# Designing a minibinder against a DUF218 protein

A phenylalanine on a loop is the landmark of this site on a DUF218 domain-containing protein from Macrococcus. Nearby, a helix presents isoleucines and a glutamate, and a histidine marks another edge.

Target sequence (possibly one domain of the protein): MNIHNITNTIFIEDKLKKSDVLLIPGSSELGLAEKACQLYLQKYANMIVVSGGFNKKLSIEDNEASYLKRYMIKKGIPEHKIIVDTFASNTQENAENSKIICEELDDINSAIIVCKNYHAGRVKKTYEKYFISGCDLMICPVIDSRNVNKKDWWKRTESKKIVLSEFEKLNKYFKTHES

Starting minibinder, 72 residues: MSEEEKKKIKKLVKEIAEEIAEEEDEEEAEKKVFKAYEDLKEYFKELGISPNTIGIALKVYVHLKKEERRRR

Structure prediction before any mutation:
């Protein structure tokens, strides 16, 4: 097992620049919304797109995107600056649906993606493939409630299992990752 | 499906979204979006359009129409 290679493949963290939009792929983790609020208030972007549905139930209160939106409004983000995608159920759909939304917004050429740190590798590759072609994508990783850390993930059984599972998914889904 | 047919479908979705955007209650507007999505998904699926695409288009057009009204 090459710990260094796996770590660099999974735990993508980009230097952030002011961007046209913040993207939050599907999750109910408030930490993602908290980071997005921080970036918005620091003027890293002036629009937020949140993805995440759950079983497309009749009750809108049960979907992840609406849950995170309500949290961000309470933190002072104007409601009209947040667009929600309640229909996506996986990472590819998050990227595809966000593309549809952002193509209706003018001049989206750069995006910051706020995601779980151990998802970063797969999220970046997925959005490079399915989001707006040529858009400059920057990953802003967040440590979630599972507390997986790039500096010691191999030392804990649960963290190791999560990271190796993500590495295996990335290799299966993106066999052309050397290009 | 031709580009002309895609244009007509986009226009129809925009018209539905404009009607929904008149709803000032956010939760009620969300229910109307979901109902419109449910009513249209099988029809557009038969035309080769993903139901998710229709749902997302409705959401974004409702948002944009409300944003347009706010700026006035």
């Amino acid at each position: 097992m090459n710990i260094h290679n796996i770590t660099n493949t999974i735990f993508i963290e980009d230097k952030l620049k002011k961007s046209d939009v913040l993207l939050i792929p599907g999750s109910s983790e408030l930490g993602l919304a908290e980071k997005a609020c921080q970036l918005y208030l620091q003027k890293y972007a002036n629009m937020i797109v949140v993805s995440g549905g759950f079983n497309k139930k009749l009750s809108i209160e049960d979907n992840e995107a609406s849950y995170l939106k309500r949290y961000m409004i309470k933190k002072g983000i104007p409601e009209h600056k947040i667009i929600v995608d309640t229909f996506a159920s996986n990472t590819q759909e998050n990227a595809e649906n966000s593309k549809i939304i952002c193509e209706e917004l003018d001049d989206i050429n750069s995006a910051i993606i706020v995601c779980k740190n151990y998802h970063a590798g797969r999220v970046k590759k997925t959005y490079e493939k399915y989001f707006i072609s040529g858009c400059d994508l920057m990953i802003c990783p967040v440590i979630d409630s599972r507390n997986v850390n790039k500096k010691d993930w191999w030392k804990r059984t649960e963290s190791k299992k999560i990271v190796l599972s993500e590495f295996e998914k990335l290799n299966k889904y993106f066999k052309t990752h050397e290009s | 499906m031709s580009e002309e047919e895609k244009k007509k479908i986009k226009k129809l979705v925009k018209e539905i979204a404009e009607e929904i955007a008149e709803e000032e209650d956010e939760e009620e507007a969300e229910k109307k979006v979901f109902k419109a999505y449910e009513d249209l998904k099988e029809y557009f699926k038969e035309l080769g359009i993903s139901p998710n695409t229709i749902g997302i288009a409705l959401k974004v057009y409702v948002h944009l129409k409300k944003e347009e009204r706010r700026r006035r």

Every structure and binding verdict here comes from computation, not experiment. Each variant changes the binder and is compared with the running best, initially the starting design. Swaps are discarded unless described as kept.

## Helix 2 and the contact face of helix 3

Problem: Binder E30, in helix 2, has no lasting target contact. What does E to V at position 30 do?

Solution: It is predicted to weaken binding greatly, and the binder cannot be placed reliably. Contacts offer no explanation, though valine removes a charge and suits helices poorly.

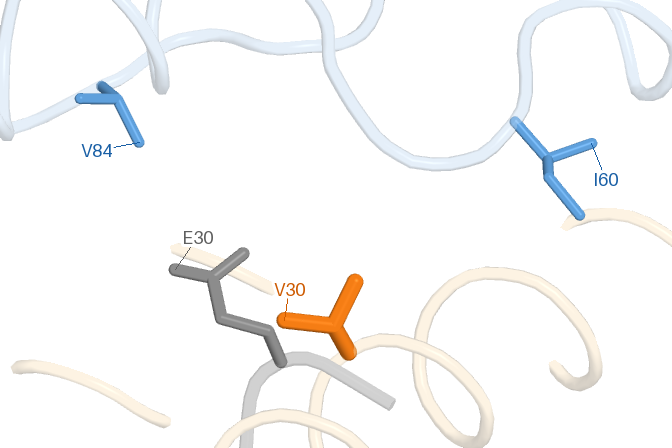
E to V at position 30 near target I60 and V84, with the old side chain gray, the new one orange and target residues blue. In every panel, a dashed line is a polar contact in that particular model; only those that persist from model to model count as bonds in the text.

Problem: Binder L64, in helix 3, grazes target E104 and L105. What follows from L to H at position 64?

Solution: Binding is predicted to weaken sharply, with no dependable pose. A polar ring may fit badly where leucine offered a greasy surface.

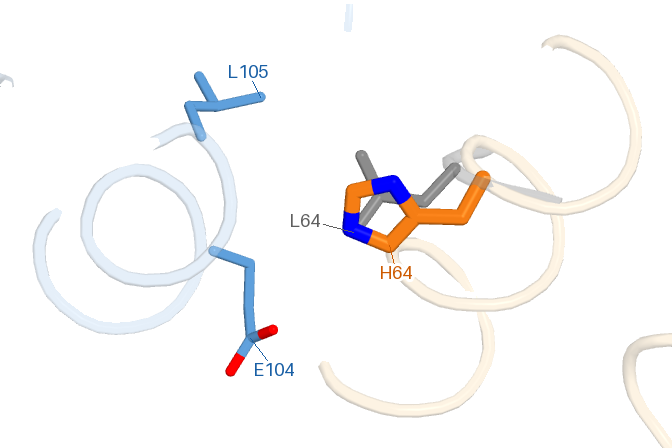
L to H at position 64, with target E104 and L105.

Problem: Binder R70, late in helix 3, rests against target H80. How does R to E at position 70 fare?

Solution: The swap is predicted to weaken binding greatly and leaves the pose uncertain. Glutamate's shorter reach or opposite charge could be responsible.

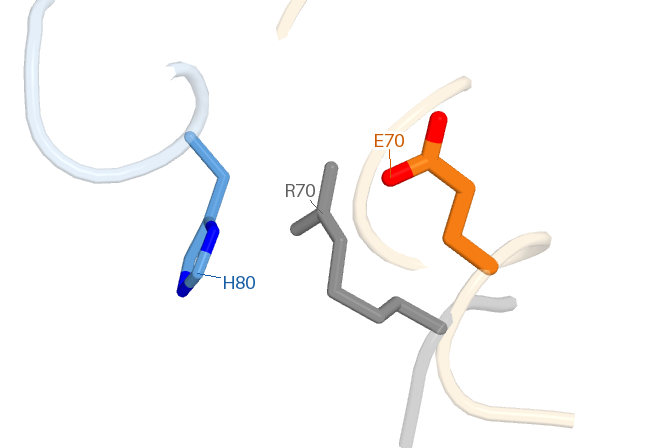
R to E at position 70, with target H80.

Problem: Binder K59, in helix 3, lies against target T86 and F87. What about K to N at position 59?

Solution: This is predicted to weaken binding, and no clear pose emerges. Asparagine lacks the long carbon stem that probably lets lysine cover the loop.

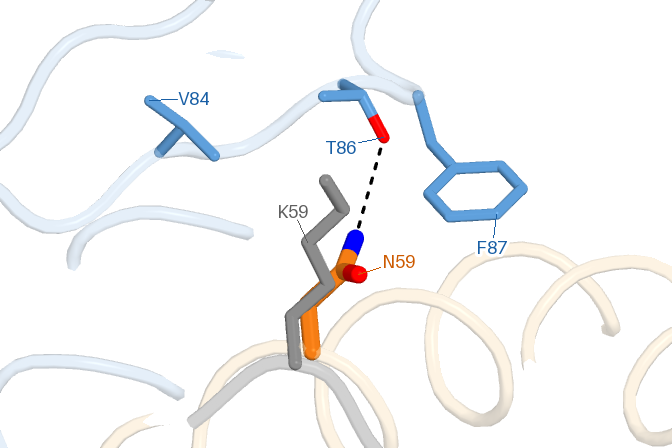
K to N at position 59, with target V84, T86 and F87.

Problem: Binder G55, in helix 3, brushes target F87. What does G to S at position 55 bring?

Solution: A large weakening of binding is predicted, with no reliable placement. Even a small side chain may crowd the ring.

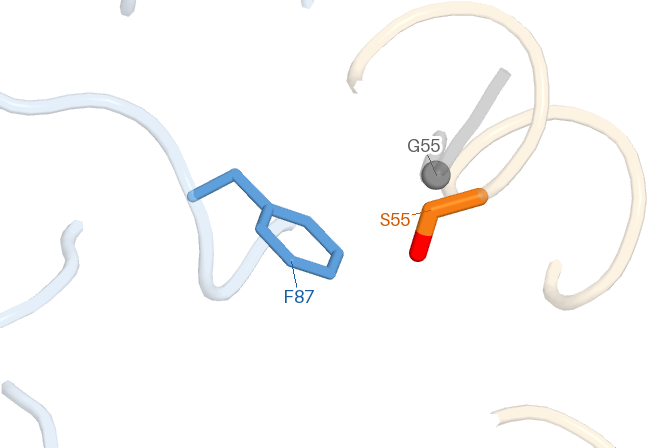
G to S at position 55, with target F87.

## Helices 1 and 2, and their partners along helix 3

Problem: Binder E30 forms no persistent contact with the target. What happens with E to P at position 30?

Solution: Proline is predicted to weaken binding severely, and the pose becomes uncertain. Lacking a backbone NH, it may disturb helix 2, though losing glutamate could itself matter.

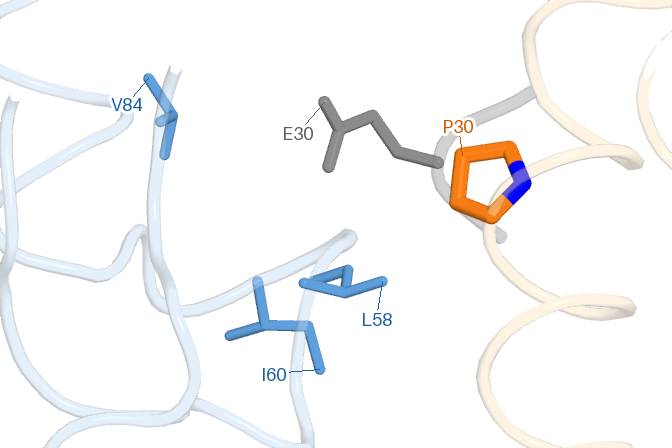
E to P at position 30, with target L58, I60 and V84.

Problem: Binder K10, in helix 1, forms a salt bridge with target E104, while Y37, in helix 2, leans on target F87. What do K to Y at position 10 and Y to L at position 37 do together?

Solution: The pair is predicted to weaken binding greatly, leaving no trustworthy pose. Losing the charge pair or the aromatic contact could explain it, but neither swap is tested alone.

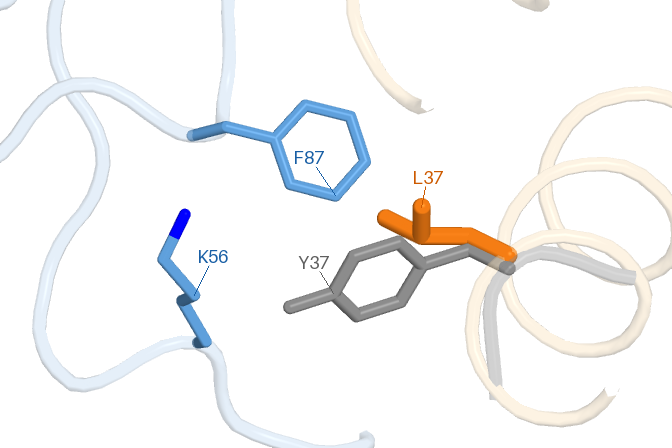
Y to L at position 37, laid onto the earlier design's pose, with target K56 and F87.

Problem: Binder E67, in helix 3, sits against target H80. What comes of E to K at position 67?

Solution: Predicted binding weakens sharply, and the binder has no settled placement. The reversed charge may suit the histidine poorly or repel the binder's own R70.

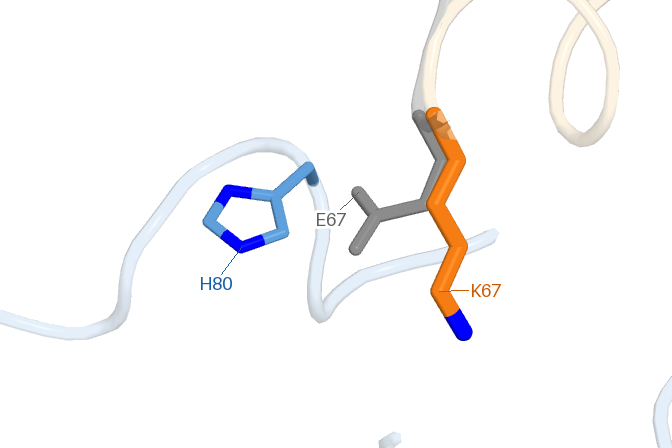
E to K at position 67, with target H80.

Problem: Binder V60, in helix 3, nestles against target I101 and E104. How does V to S at position 60 compare?

Solution: Serine is predicted to weaken binding greatly, with no convincing pose. A small polar group probably covers the isoleucine less well than valine's methyl groups.

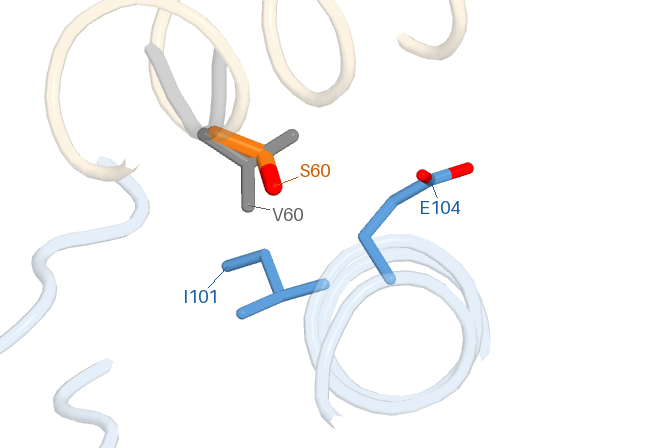
V to S at position 60, laid onto the earlier design's pose, with target I101 and E104.

## Helix 2 and the target's loop

Problem: Binder F34, in helix 2, only skims target K57. What does F to I at position 34 do?

Solution: Predicted binding is essentially unchanged. I34 has no regular target contact; elsewhere, binder N52 gains a hydrogen bond to target N97, and binder K59 loses touch with target T86. The aromatic ring appears dispensable.

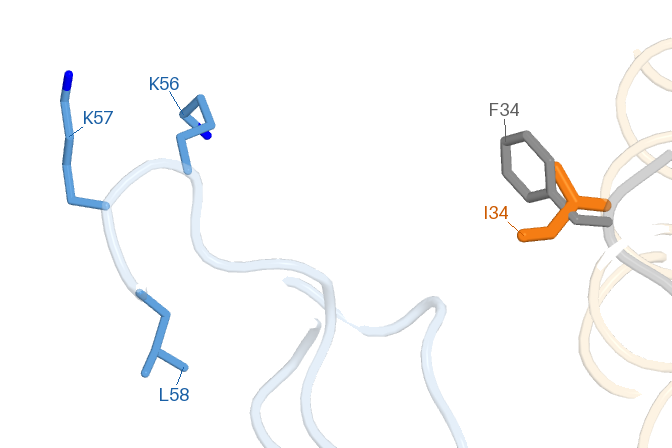
F to I at position 34, with target K56, K57 and L58.

Problem: Binder F34 grazes target K57, and binder K59 contacts target T86 and F87. What about F to D at position 34 with K to Y at position 59?

Solution: Together they are predicted to weaken binding greatly, and the pose is unresolved. Aspartate may unsettle the binder's hydrophobic packing, or tyrosine may crowd the loop; their effects cannot be separated.

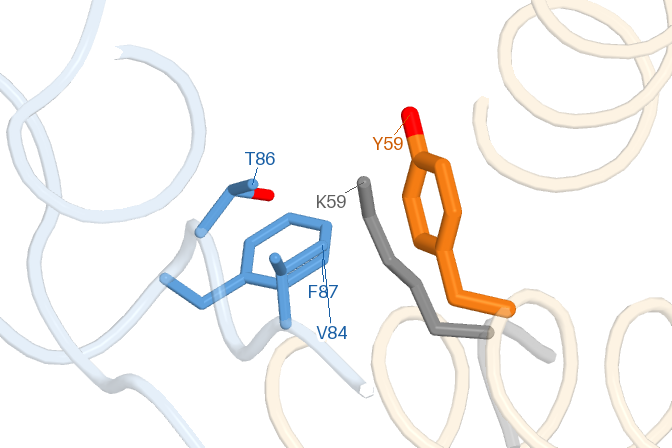
K to Y at position 59, with target V84, T86 and F87.

Problem: Binder E30 has no regular partner on the target. What follows from E to L at position 30?

Solution: Leucine is predicted to weaken binding, less drastically than valine or proline, again without a reliable pose. Since leucine suits helices, the shared problem may be losing glutamate's charge or polarity.

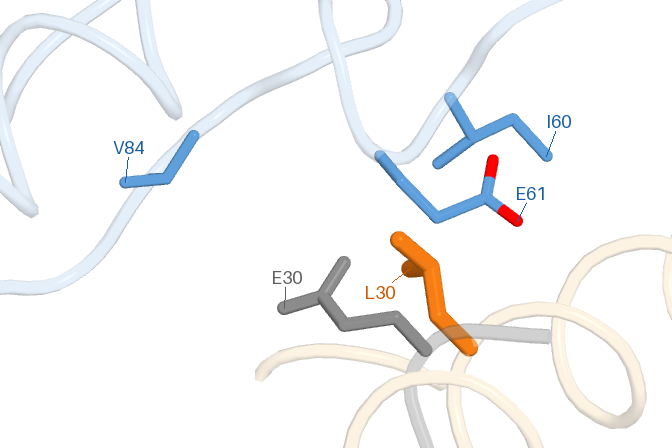
E to L at position 30, with target I60, E61 and V84.

Problem: Binder E27, in helix 2, makes no sustained target contact. How does E to D at position 27 fare?

Solution: Binding is predicted to stay about the same. D27 also lacks a partner, while binder N52 gains a hydrogen bond to target N97. Shortening this acid seems to matter little.

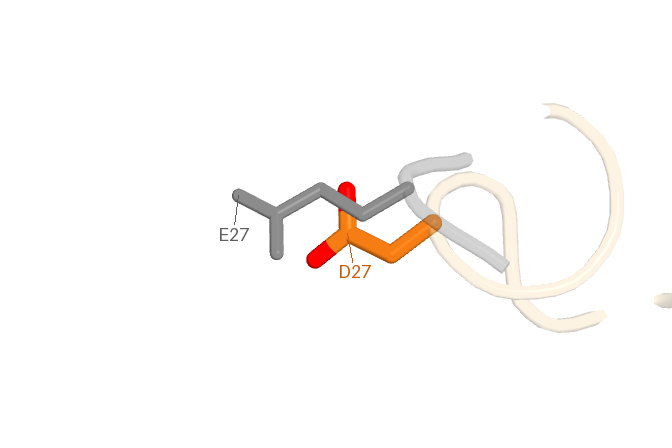
E to D at position 27, with no target residue close enough to be drawn.

## The isoleucine patch and the charged rim

Problem: Binder A57, in helix 3, has no lasting target contact. What does A to L at position 57 bring?

Solution: It is predicted to strengthen binding greatly and is kept in the new running best. L57 reaches target I100, probably burying hydrophobic surface that alanine is too short to cover.

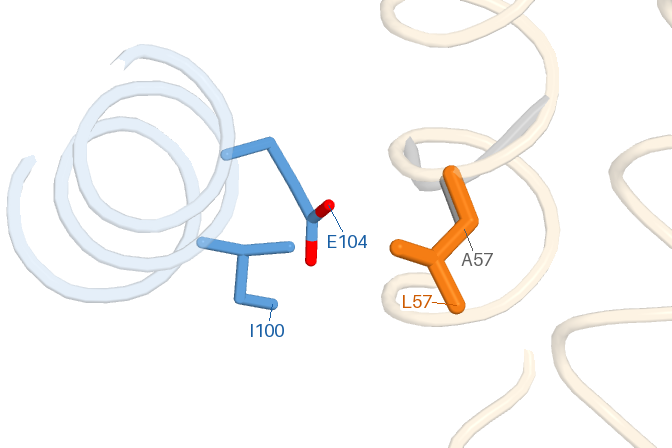
A to L at position 57, with target I100 and E104.

Problem: Binder E26, in helix 2, forms a salt bridge with target K69 and lies near the like-charged target E79. What happens with E to D at position 26?

Solution: Predicted binding hardly moves. The shorter D26 loses the salt bridge and remains near E79, suggesting that the bridge contributes little.

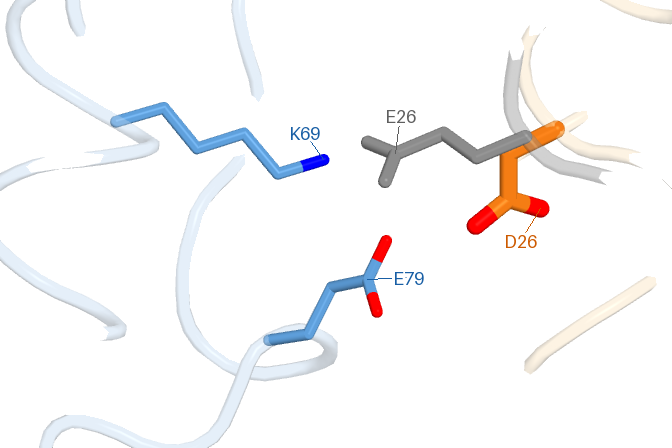
E to D at position 26, with target K69 and E79.

## The histidine edge and the loop

Problem: Binder H63, in helix 3, touches target H80 and I83 and hydrogen-bonds to the H80 backbone. What about H to Y at position 63?

Solution: Tyrosine is predicted to strengthen binding and joins L57 in the running best. Y63 keeps the same contacts, so they do not explain the gain; its larger ring may simply fit more snugly.

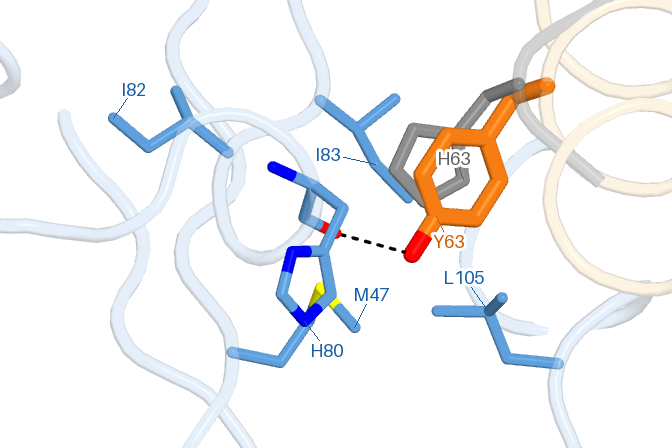
H to Y at position 63, with target M47, H80, I82, I83 and L105.

Problem: In the running best, binder R70 both touches and hydrogen-bonds to target H80. What does R to E at position 70 do in this setting?

Solution: Once more, binding is predicted to weaken greatly. E70 still touches H80 but loses the hydrogen bond. As the swap also hurts the starting design, where that bond is absent, charge or length probably matters too.

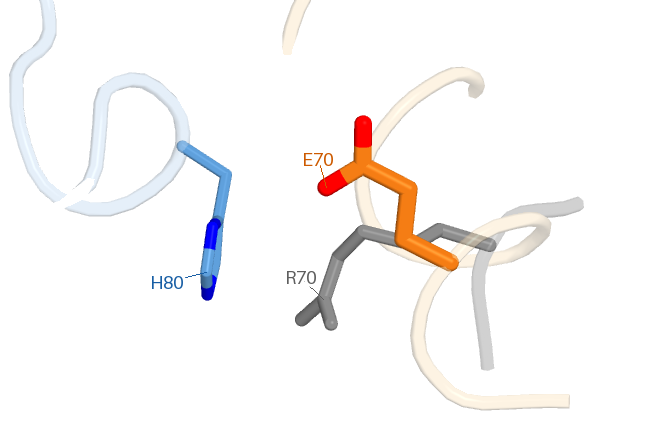
R to E at position 70, with target H80.

Problem: Binder V33, in helix 2, has no stable target contact, while I56, in helix 3, touches target D85, F87, N97, I100 and I101. What do V to I at position 33 and I to P at position 56 do together?

Solution: The pair is predicted to strengthen binding, and both are kept. I33 reaches target F87, while P56 retains N97, I100 and I101 but releases D85 and F87. Binder Y63 gains contact with target M47, and binder N52 loses a hydrogen bond that the running best made to target N97. Isoleucine may take over covering F87, with proline tolerable early in its helix, but neither can be credited alone.

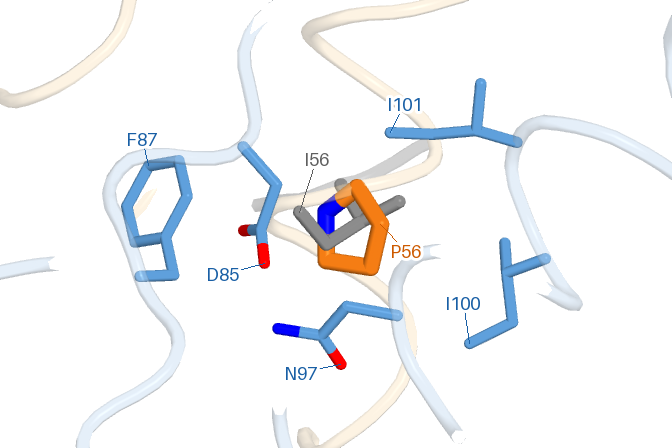
I to P at position 56, with target D85, F87, N97, I100 and I101.

## What this target wants

The best design carries I33, P56, L57 and Y63. Its modelled interface is confident, and it is predicted to bind much more strongly than the start.

Final sequence: MSEEEKKKIKKLVKEIAEEIAEEEDEEEAEKKIFKAYEDLKEYFKELGISPNTIGPLLKVYVYLKKEERRRR

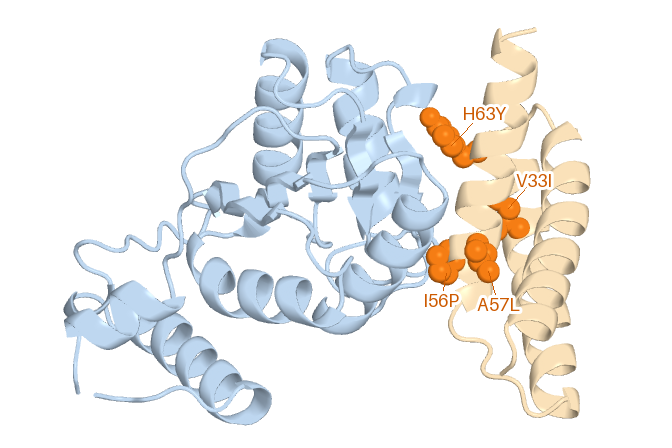
The whole final complex, with the target pale blue, the binder pale orange and side chains that differ from the start as orange spheres.

The predictions favor nonpolar cover for target I100 and I101, supplied by binder L57 and V60 alongside P56 and T53. Around target F87, they favor binder I33, Y37 and the long K59, with glycine at 55. At target H80, they favor tyrosine at binder position 63, followed by E67 and R70. Target E104 pairs with binder K10 and hydrogen-bonds to binder Y61, though neither contact is tested alone.

The predictions argue against reversing the binder's charge at 67 or 70, serine at 55 or 60, asparagine at 59 and histidine at 64. They also favor retaining binder E30 over nonpolar replacements, despite its lack of lasting target contact. Shorter acids at 26 or 27, or isoleucine at 34, make little predicted difference.